Q: The target is a DUF3168 domain-containing protein from Bacillaceae.

Target sequence: MKGKEGDSLLETDLVNYLKTYQPLNDLIAGRIYPGVLPENGTKPAVAYNEVSAPGHHDIDVSFPRFQFSCFSPKYIEAKQVRKEIENALKRFRGMMGNTRVIQGVVAGKYELYENDTKLHNAIIDIKIIYWE

Starting nanobody, numbered sequentially: ELQLVESGGGLVQAGGSLTVSCAASGSISSIYRMGWSRQAPGKERELVAEIRKDGKTARADTVKGRFTISRDNAKNTLYLQMNSLKPEDTAMYYCAAAKGRRHLIDAADYWGQGTQVTVSG

Folding the sequences together gives this model.
Amino acid sequence: MKGKEGDSLLETDLVNYLKTYQPLNDLIAGRIYPGVLPENGTKPAVAYNEVSAPGHHDIDVSFPRFQFSCFSPKYIEAKQVRKEIENALKRFRGMMGNTRVIQGVVAGKYELYENDTKLHNAIIDIKIIYWE
Amino acid sequence: ELQLVESGGGLVQAGGSLTVSCAASGSISSIYRMGWSRQAPGKERELVAEIRKDGKTARADTVKGRFTISRDNAKNTLYLQMNSLKPEDTAMYYCAAAKGRRHLIDAADYWGQGTQVTVSG
């Protein structure tokens, strides 16, 4: 409940923006999901998690961090998906729906192999700085 | 607040084995993800291996076939068994934990202070 009903306006606007970013959708066809991928779902696909919530601020600016896990049975494909998330968000400035974004900042990139599902997981950690 | 304390680091010859442990100050049974990161001098911290509360694991390609992560919820302890050690495995090894589904790079809820592993030869 909280994840869907308590999602920030930014989170909703961010995901909707990504679903309209064509270079990413050429790869994943809108398969971007909160938390976990659906069972037996088509790959490549992306799961995202909010890492931190904004603290108290002296000004109306927030800095949430999101981790995107880009899954594919193919190593290069997982990294291609991550690259398109990076292209869509790195140094982004402007409107995501109703949210005025100051800057997207890449905080890190990582690669894991998921032993149990045999999927490559290319992870990108992005901070979105925006006006509340 | 959950505290994590690593132990078991030390000096070992190339080709050797070592197990590092991470003792938690409280129950880890509800902690979604635990894992190990490492940092060598002058290098970025890198994620080594992760284990979920349901037992599923992931690890970096650089340690495939050599490192095994395991988790004992009854003892509130996380383990990393390191075999076939190489000089490039020399690093400070950090235990980390997250309540949520996040990966454990710089985004963990709890971090240990680290244990040094040094591989000579």

A: All structures and outcomes here are computed predictions, not laboratory measurements.

Q: The first candidate changes the binder's threonine 57 to leucine in CDR2 and arginine 102 to lysine in CDR3. What happens?

A: The pair is predicted to be severely damaging. Originally, Thr57 hydrogen-bonds to target Asn115 and Asp116, largely through its backbone, while Arg102 rests on target Val51 and bonds to its backbone. The candidate cannot be placed reliably, and neither mutation can be blamed alone.

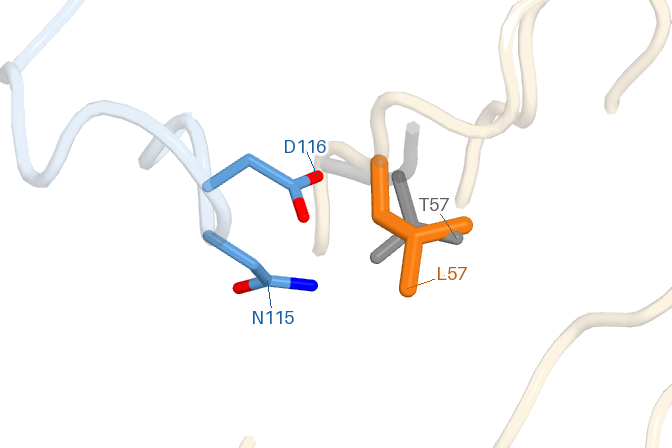
Threonine 57 to leucine, overlaid on the earlier pose, with the old side chain gray, the new orange, and target Asn115 and Asp116 blue. Only one of the repeated predictions is pictured each time, with dashes for its possible hydrogen bonds; only those that persist from model to model count as bonds in the text.

Q: What about alanine 58 to aspartate in CDR2, with arginine 101 to valine in CDR3?

A: A large predicted loss, with no dependable binding arrangement. Arg101 only grazes target Val36, but Ala58 sits against target Leu112 and Glu114. Aspartate plausibly suits neither that hydrophobic neighbor nor the acidic one.

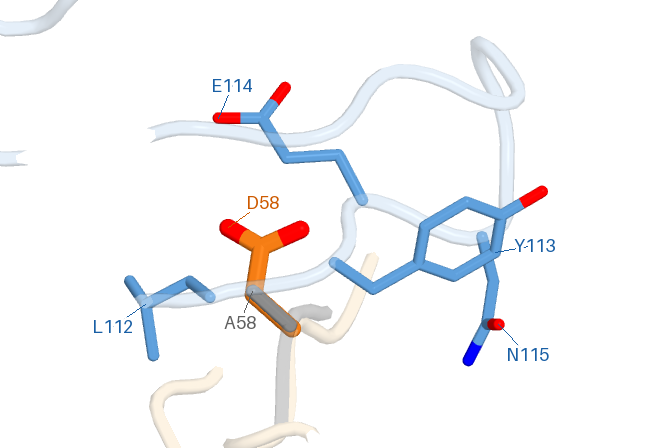
Alanine 58 to aspartate, beside target Leu112 and Glu114.

Q: And alanine 58 to lysine with arginine 59 to lysine?

A: The modelled interface deteriorates sharply, leaving the new contacts uncertain. Arg59 normally pairs backbones with target Tyr113 and hydrogen-bonds to Asn115. Lys58 could complement target Glu114 in charge, but may be too long for alanine's space.

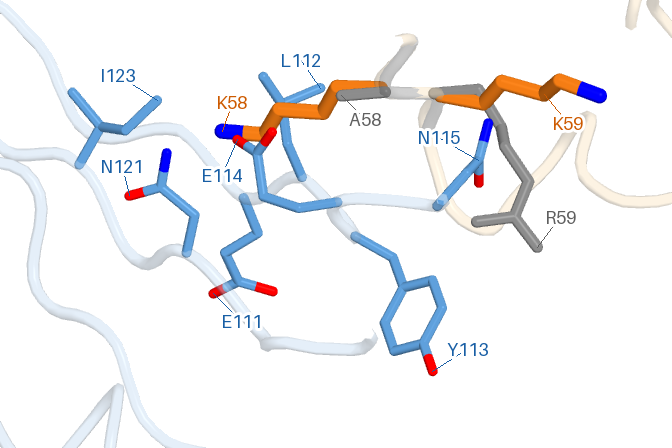
Alanine 58 and arginine 59 to lysine, overlaid on the earlier pose near target Leu112 through Asn115.

Q: How does arginine 59 to tyrosine fare alone?

A: It is predicted to be advantageous and becomes the running best. Tyr59 keeps the backbone bond to target Tyr113 and lies against Asn115, though without arginine's hydrogen bond there. Elsewhere, binder Glu50 meets target Leu112, and binder Asp106 gains a backbone hydrogen bond with target Arg65. The less flexible ring may help seat CDR2 along the target strand.

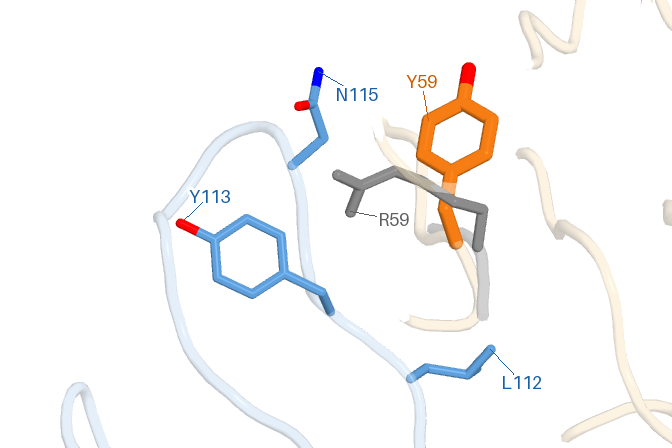
Arginine 59 to tyrosine, with target Leu112, Tyr113 and Asn115.

Q: With Tyr59 carried forward, what of threonine 57 to leucine plus arginine 102 to leucine?

A: This candidate is less likely to bind, by the model. Leu57 preserves both backbone bonds, and Leu102 touches target Asn49 and Gln67 as well as Val51. Binder His103 gains contact with target Leu112 while binder Glu50 loses it. Covering polar amides with leucine may be costly, but the mutations are not separated.

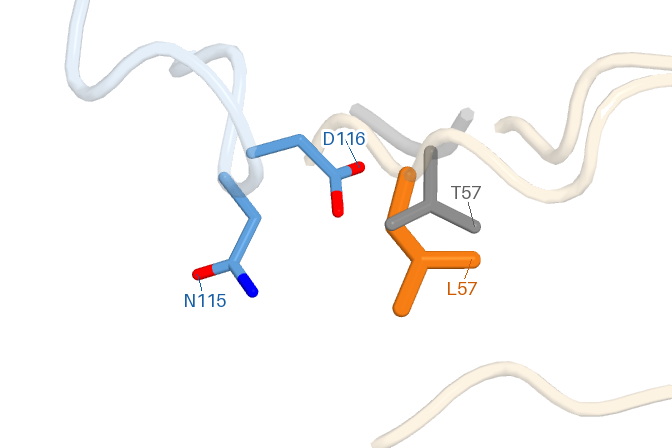
Threonine 57 to leucine, beside target Asn115 and Asp116.

Q: What does histidine 103 to lysine do in CDR3?

A: It brings a predicted loss. His103 hydrogen-bonds to target Ser69, makes a backbone bond with Gln67 and leans on Ile123, whereas lysine merely brushes Gln67. Binder Asp106 also loses its bond to target Arg65 and nears the like-charged Asp125. A new salt bridge from binder Arg52 to target Glu114 does not compensate. The compact ring probably combines packing and hydrogen bonding in a way lysine cannot.

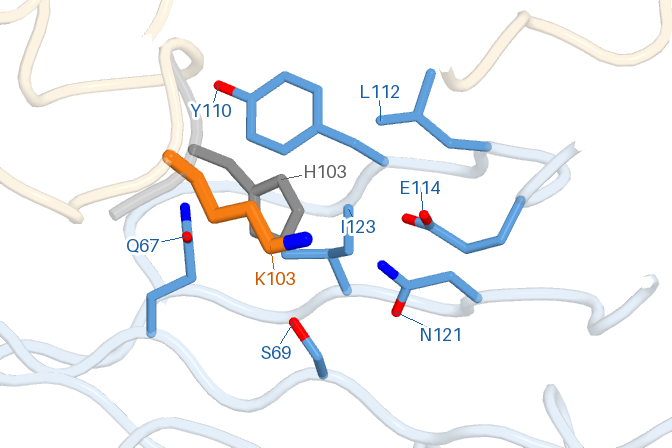
Histidine 103 to lysine, among target Gln67, Ser69 and Ile123.

Q: Suppose we change threonine 57 to tyrosine and, in CDR3, alanine 107 to tyrosine?

A: The modelled interface deteriorates. Tyr57 touches target Asn115 but gives up the backbone bonds to it and Asp116, and Tyr107 loses alanine's contact with target Val51. The contacts gained earlier by binder Glu50 and Asp106 vanish too, suggesting that the added bulk shifts the binder.

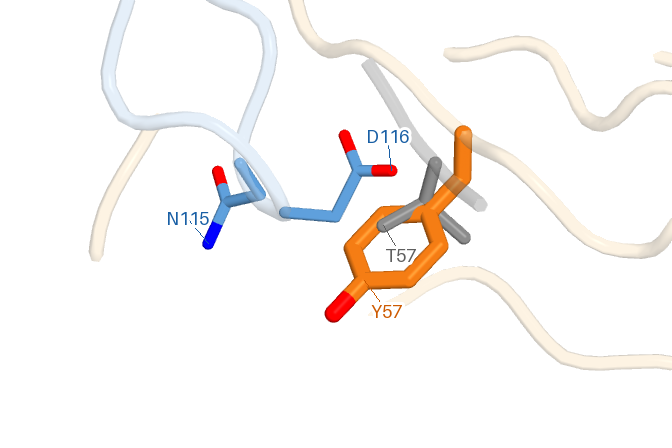
Threonine 57 to tyrosine, near target Asn115 and Asp116.

Q: How about threonine 57 to serine with alanine 58 to phenylalanine?

A: A heavy predicted loss, without a credible placement. Serine could in principle retain threonine's backbone bonds, so the likelier culprit is a large ring crowding target Leu112 and Glu114.

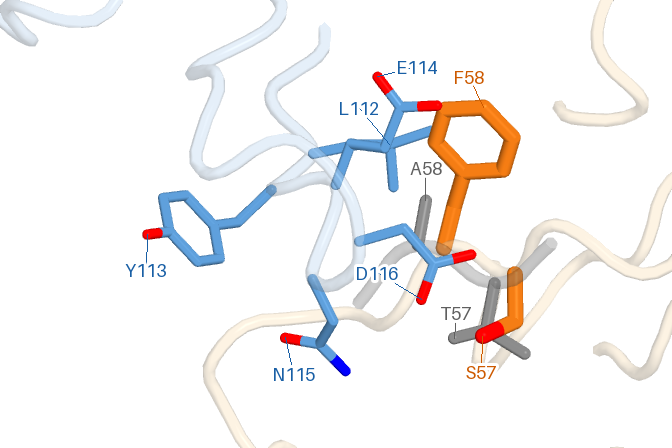
Alanine 58 to phenylalanine and threonine 57 to serine, along target Leu112 through Asp116.

Q: And alanine 58 to leucine with arginine 101 to lysine?

A: By the model, binding is far less likely, and no reliable complex emerges. In the running best, Arg101 lies against target Gly35. Lysine may disturb that contact, or leucine may overfill the space beside target Leu112.

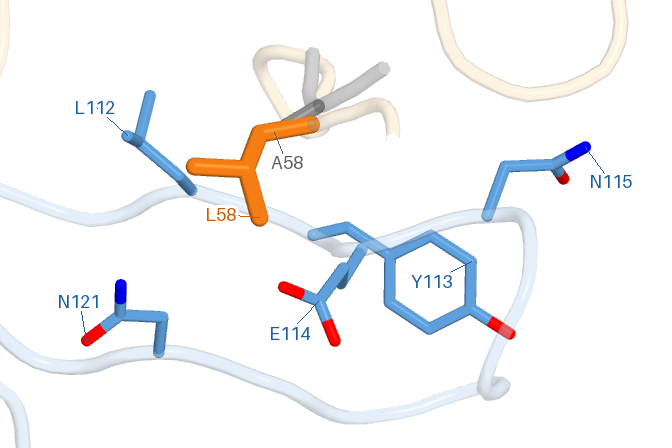
Alanine 58 to leucine, near target Leu112, Glu114 and Asn121.

Q: What if threonine 57 to leucine accompanies arginine 101 to lysine?

A: That is predicted to be very damaging, with the binder's position unresolved. Leu57 keeps its bonds to target Asn115 and Asp116 in an earlier candidate, so losing arginine beside target Gly35 may matter, though this pair cannot establish it.

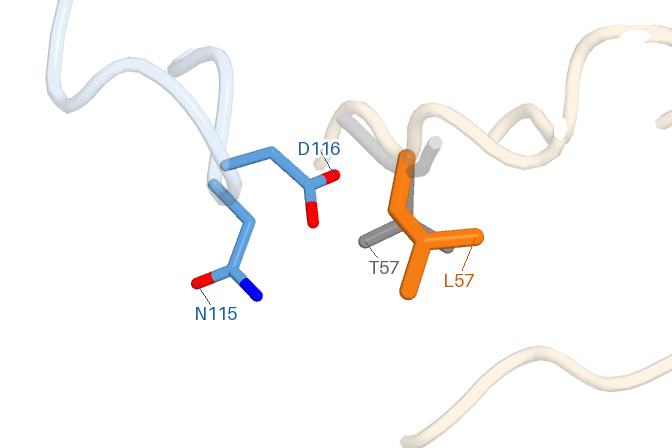
Threonine 57 to leucine, overlaid on the earlier pose beside target Asn115 and Asp116.

Q: What comes of isoleucine 31 to leucine in CDR1, with arginine 102 to asparagine?

A: The modelled interface improves, and both mutations enter the running best. Neither residue at position 31 touches the target consistently. Asn102 stays against target Val51 and adds a hydrogen bond to Asn49. That makes the short amide the more plausible contributor, although an indirect effect of Leu31 remains possible.

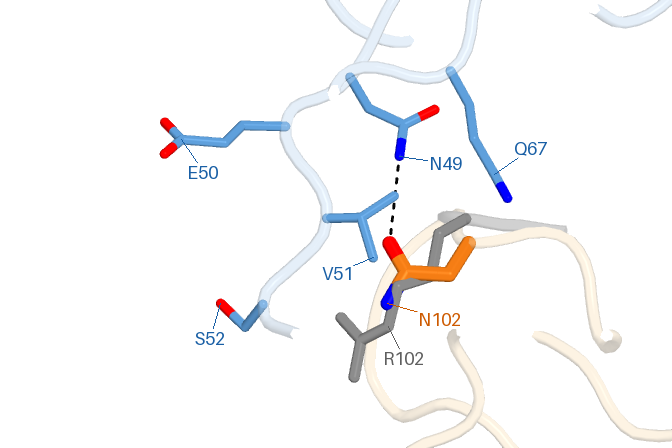
Arginine 102 to asparagine, with target Asn49, Val51 and Gln67.

Q: From there, what about asparagine 102 to glutamine and isoleucine 105 to tyrosine, both in CDR3?

A: A predicted gain, making this the running best. Gln102 keeps contact with target Val51 but drops the Asn49 bond. Tyr105 lies against target Tyr110, as isoleucine does, perhaps adding favorable aromatic packing. Binder Asp106 gains a salt bridge to target Arg65, despite approaching Asp125. The credit belongs to the pair.

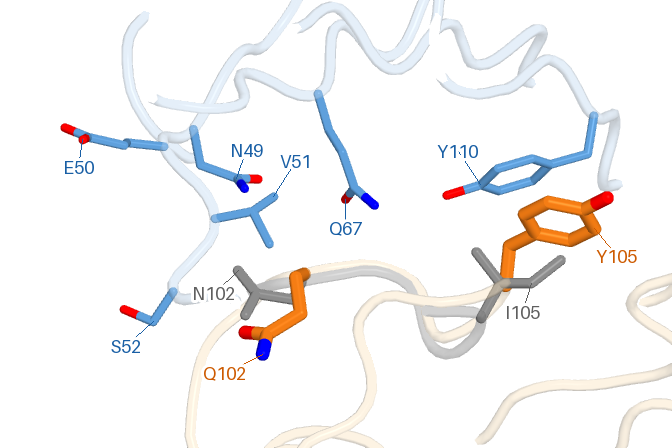
Asparagine 102 to glutamine and isoleucine 105 to tyrosine, with target Asn49, Val51 and Tyr110.

Q: What does glutamine 102 to arginine, the starting residue, do alone?

A: It is predicted to be damaging, so glutamine stays. Both residues touch target Val51, and binder His103 even adds packing against target Gln67. The contacts do not explain this preference.

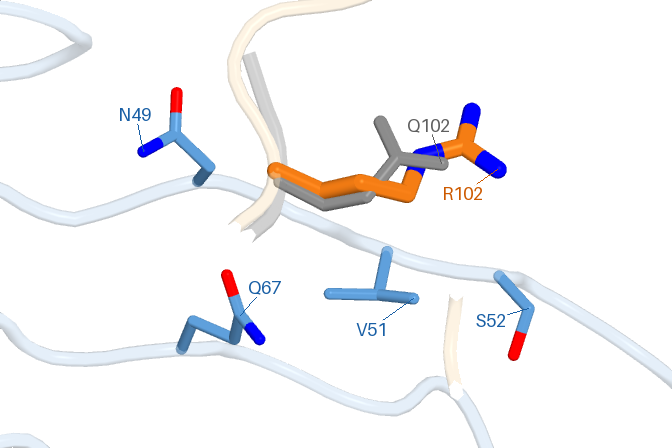
Glutamine 102 to arginine, near target Val51 and Gln67.

Q: And the binder's glutamate 50 to asparagine with alanine 58 to threonine, both in CDR2?

A: The predicted loss is large, and no trustworthy arrangement remains. Both original residues touch target Leu112. Shortening one and branching the other may spoil the fit around it.

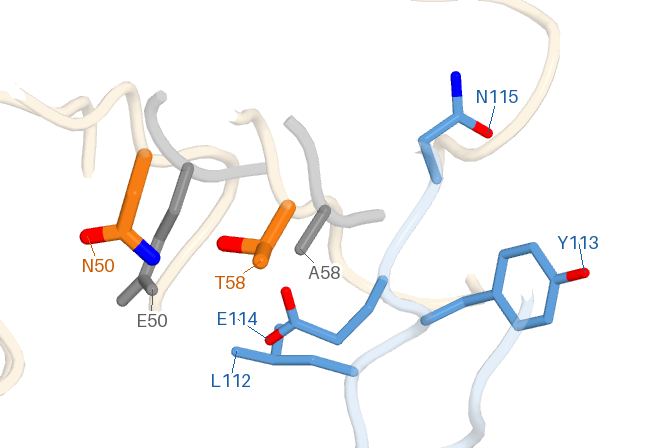
Alanine 58 to threonine and glutamate 50 to asparagine, beside target Leu112 and Glu114.

Q: How does glutamate 50 to lysine fare with tyrosine 105 to arginine?

A: The modelled interface deteriorates badly, too uncertain for new contacts to be read. Two positive charges replace residues resting on target Leu112 and Tyr110, which may suit that largely hydrophobic patch poorly.

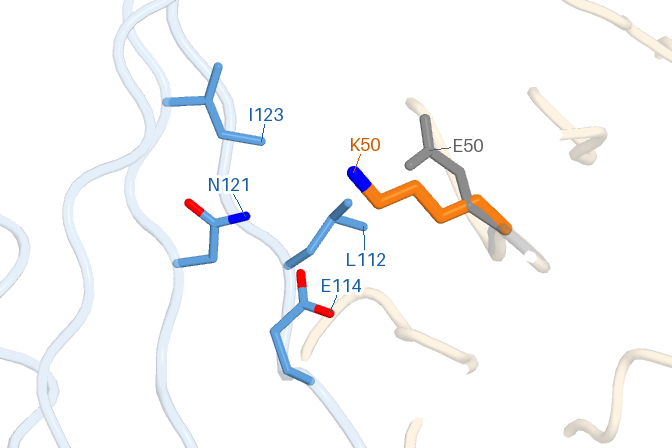
Glutamate 50 to lysine, overlaid on the earlier pose near target Leu112 and Glu114.

Q: What about alanine 58 to leucine by itself?

A: It is predicted to be highly damaging. Leu58 still touches target Leu112 and Glu114, and binder Arg52 gains a salt bridge to that glutamate, so lost contacts are not the explanation. Tight space is a reasonable inference, since every candidate with a larger residue here fares much worse.

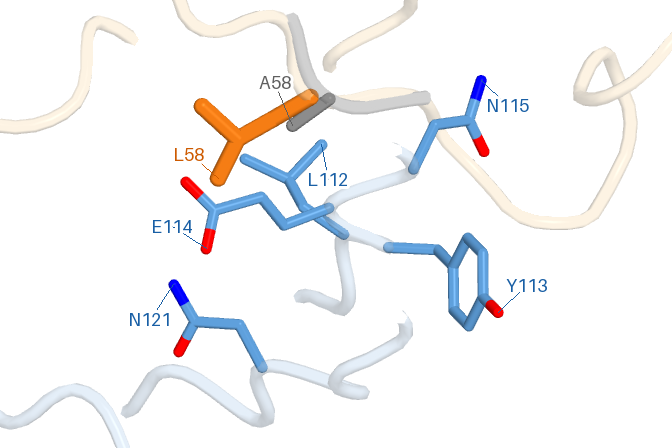
Alanine 58 to leucine, with target Leu112 through Asn115.

Q: Which candidate ranks best overall?

A: The one carrying Leu31, Tyr59, Gln102 and Tyr105, which the model finds far more likely to bind than the start.

Its sequence: ELQLVESGGGLVQAGGSLTVSCAASGSISSLYRMGWSRQAPGKERELVAEIRKDGKTAYADTVKGRFTISRDNAKNTLYLQMNSLKPEDTAMYYCAAAKGRQHLYDAADYWGQGTQVTVSG

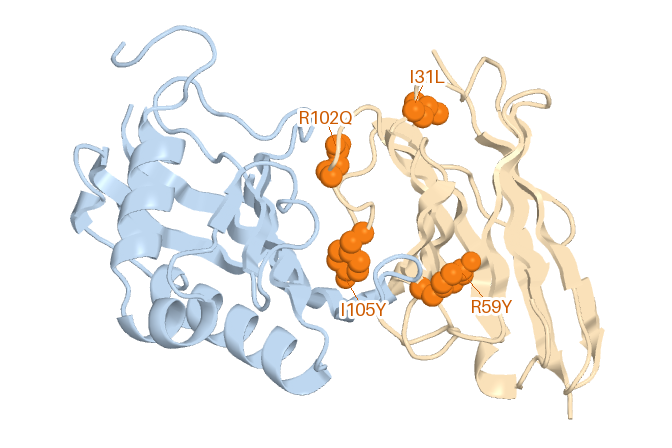
The whole final complex, target pale blue and binder pale orange, with side chains that differ from the start as orange spheres.

Q: What does this target want from a binder?

A: The predictions favor a CDR2 lying closely along target Leu112 through Asp116, with backbone hydrogen bonds from Thr57 and aromatic Tyr59, and tiny Ala58 between them. Binder Leu47 and Glu50 also cover target Leu112.

In CDR3, they favor a neutral amide at 102 beside target Val51, and histidine at 103 against target Gln67, Ser69 and Ile123. With less direct support, they favor Tyr105 on target Tyr110, Arg101 by target Gly35 and Asp106 paired with target Arg65.

They argue most clearly against enlarging Ala58, and also against lysine at 103 or arginine at 102. Bulky residues at 57 or 107 and positive charges at 50 or 105 look unfavorable too, though only paired mutations support that.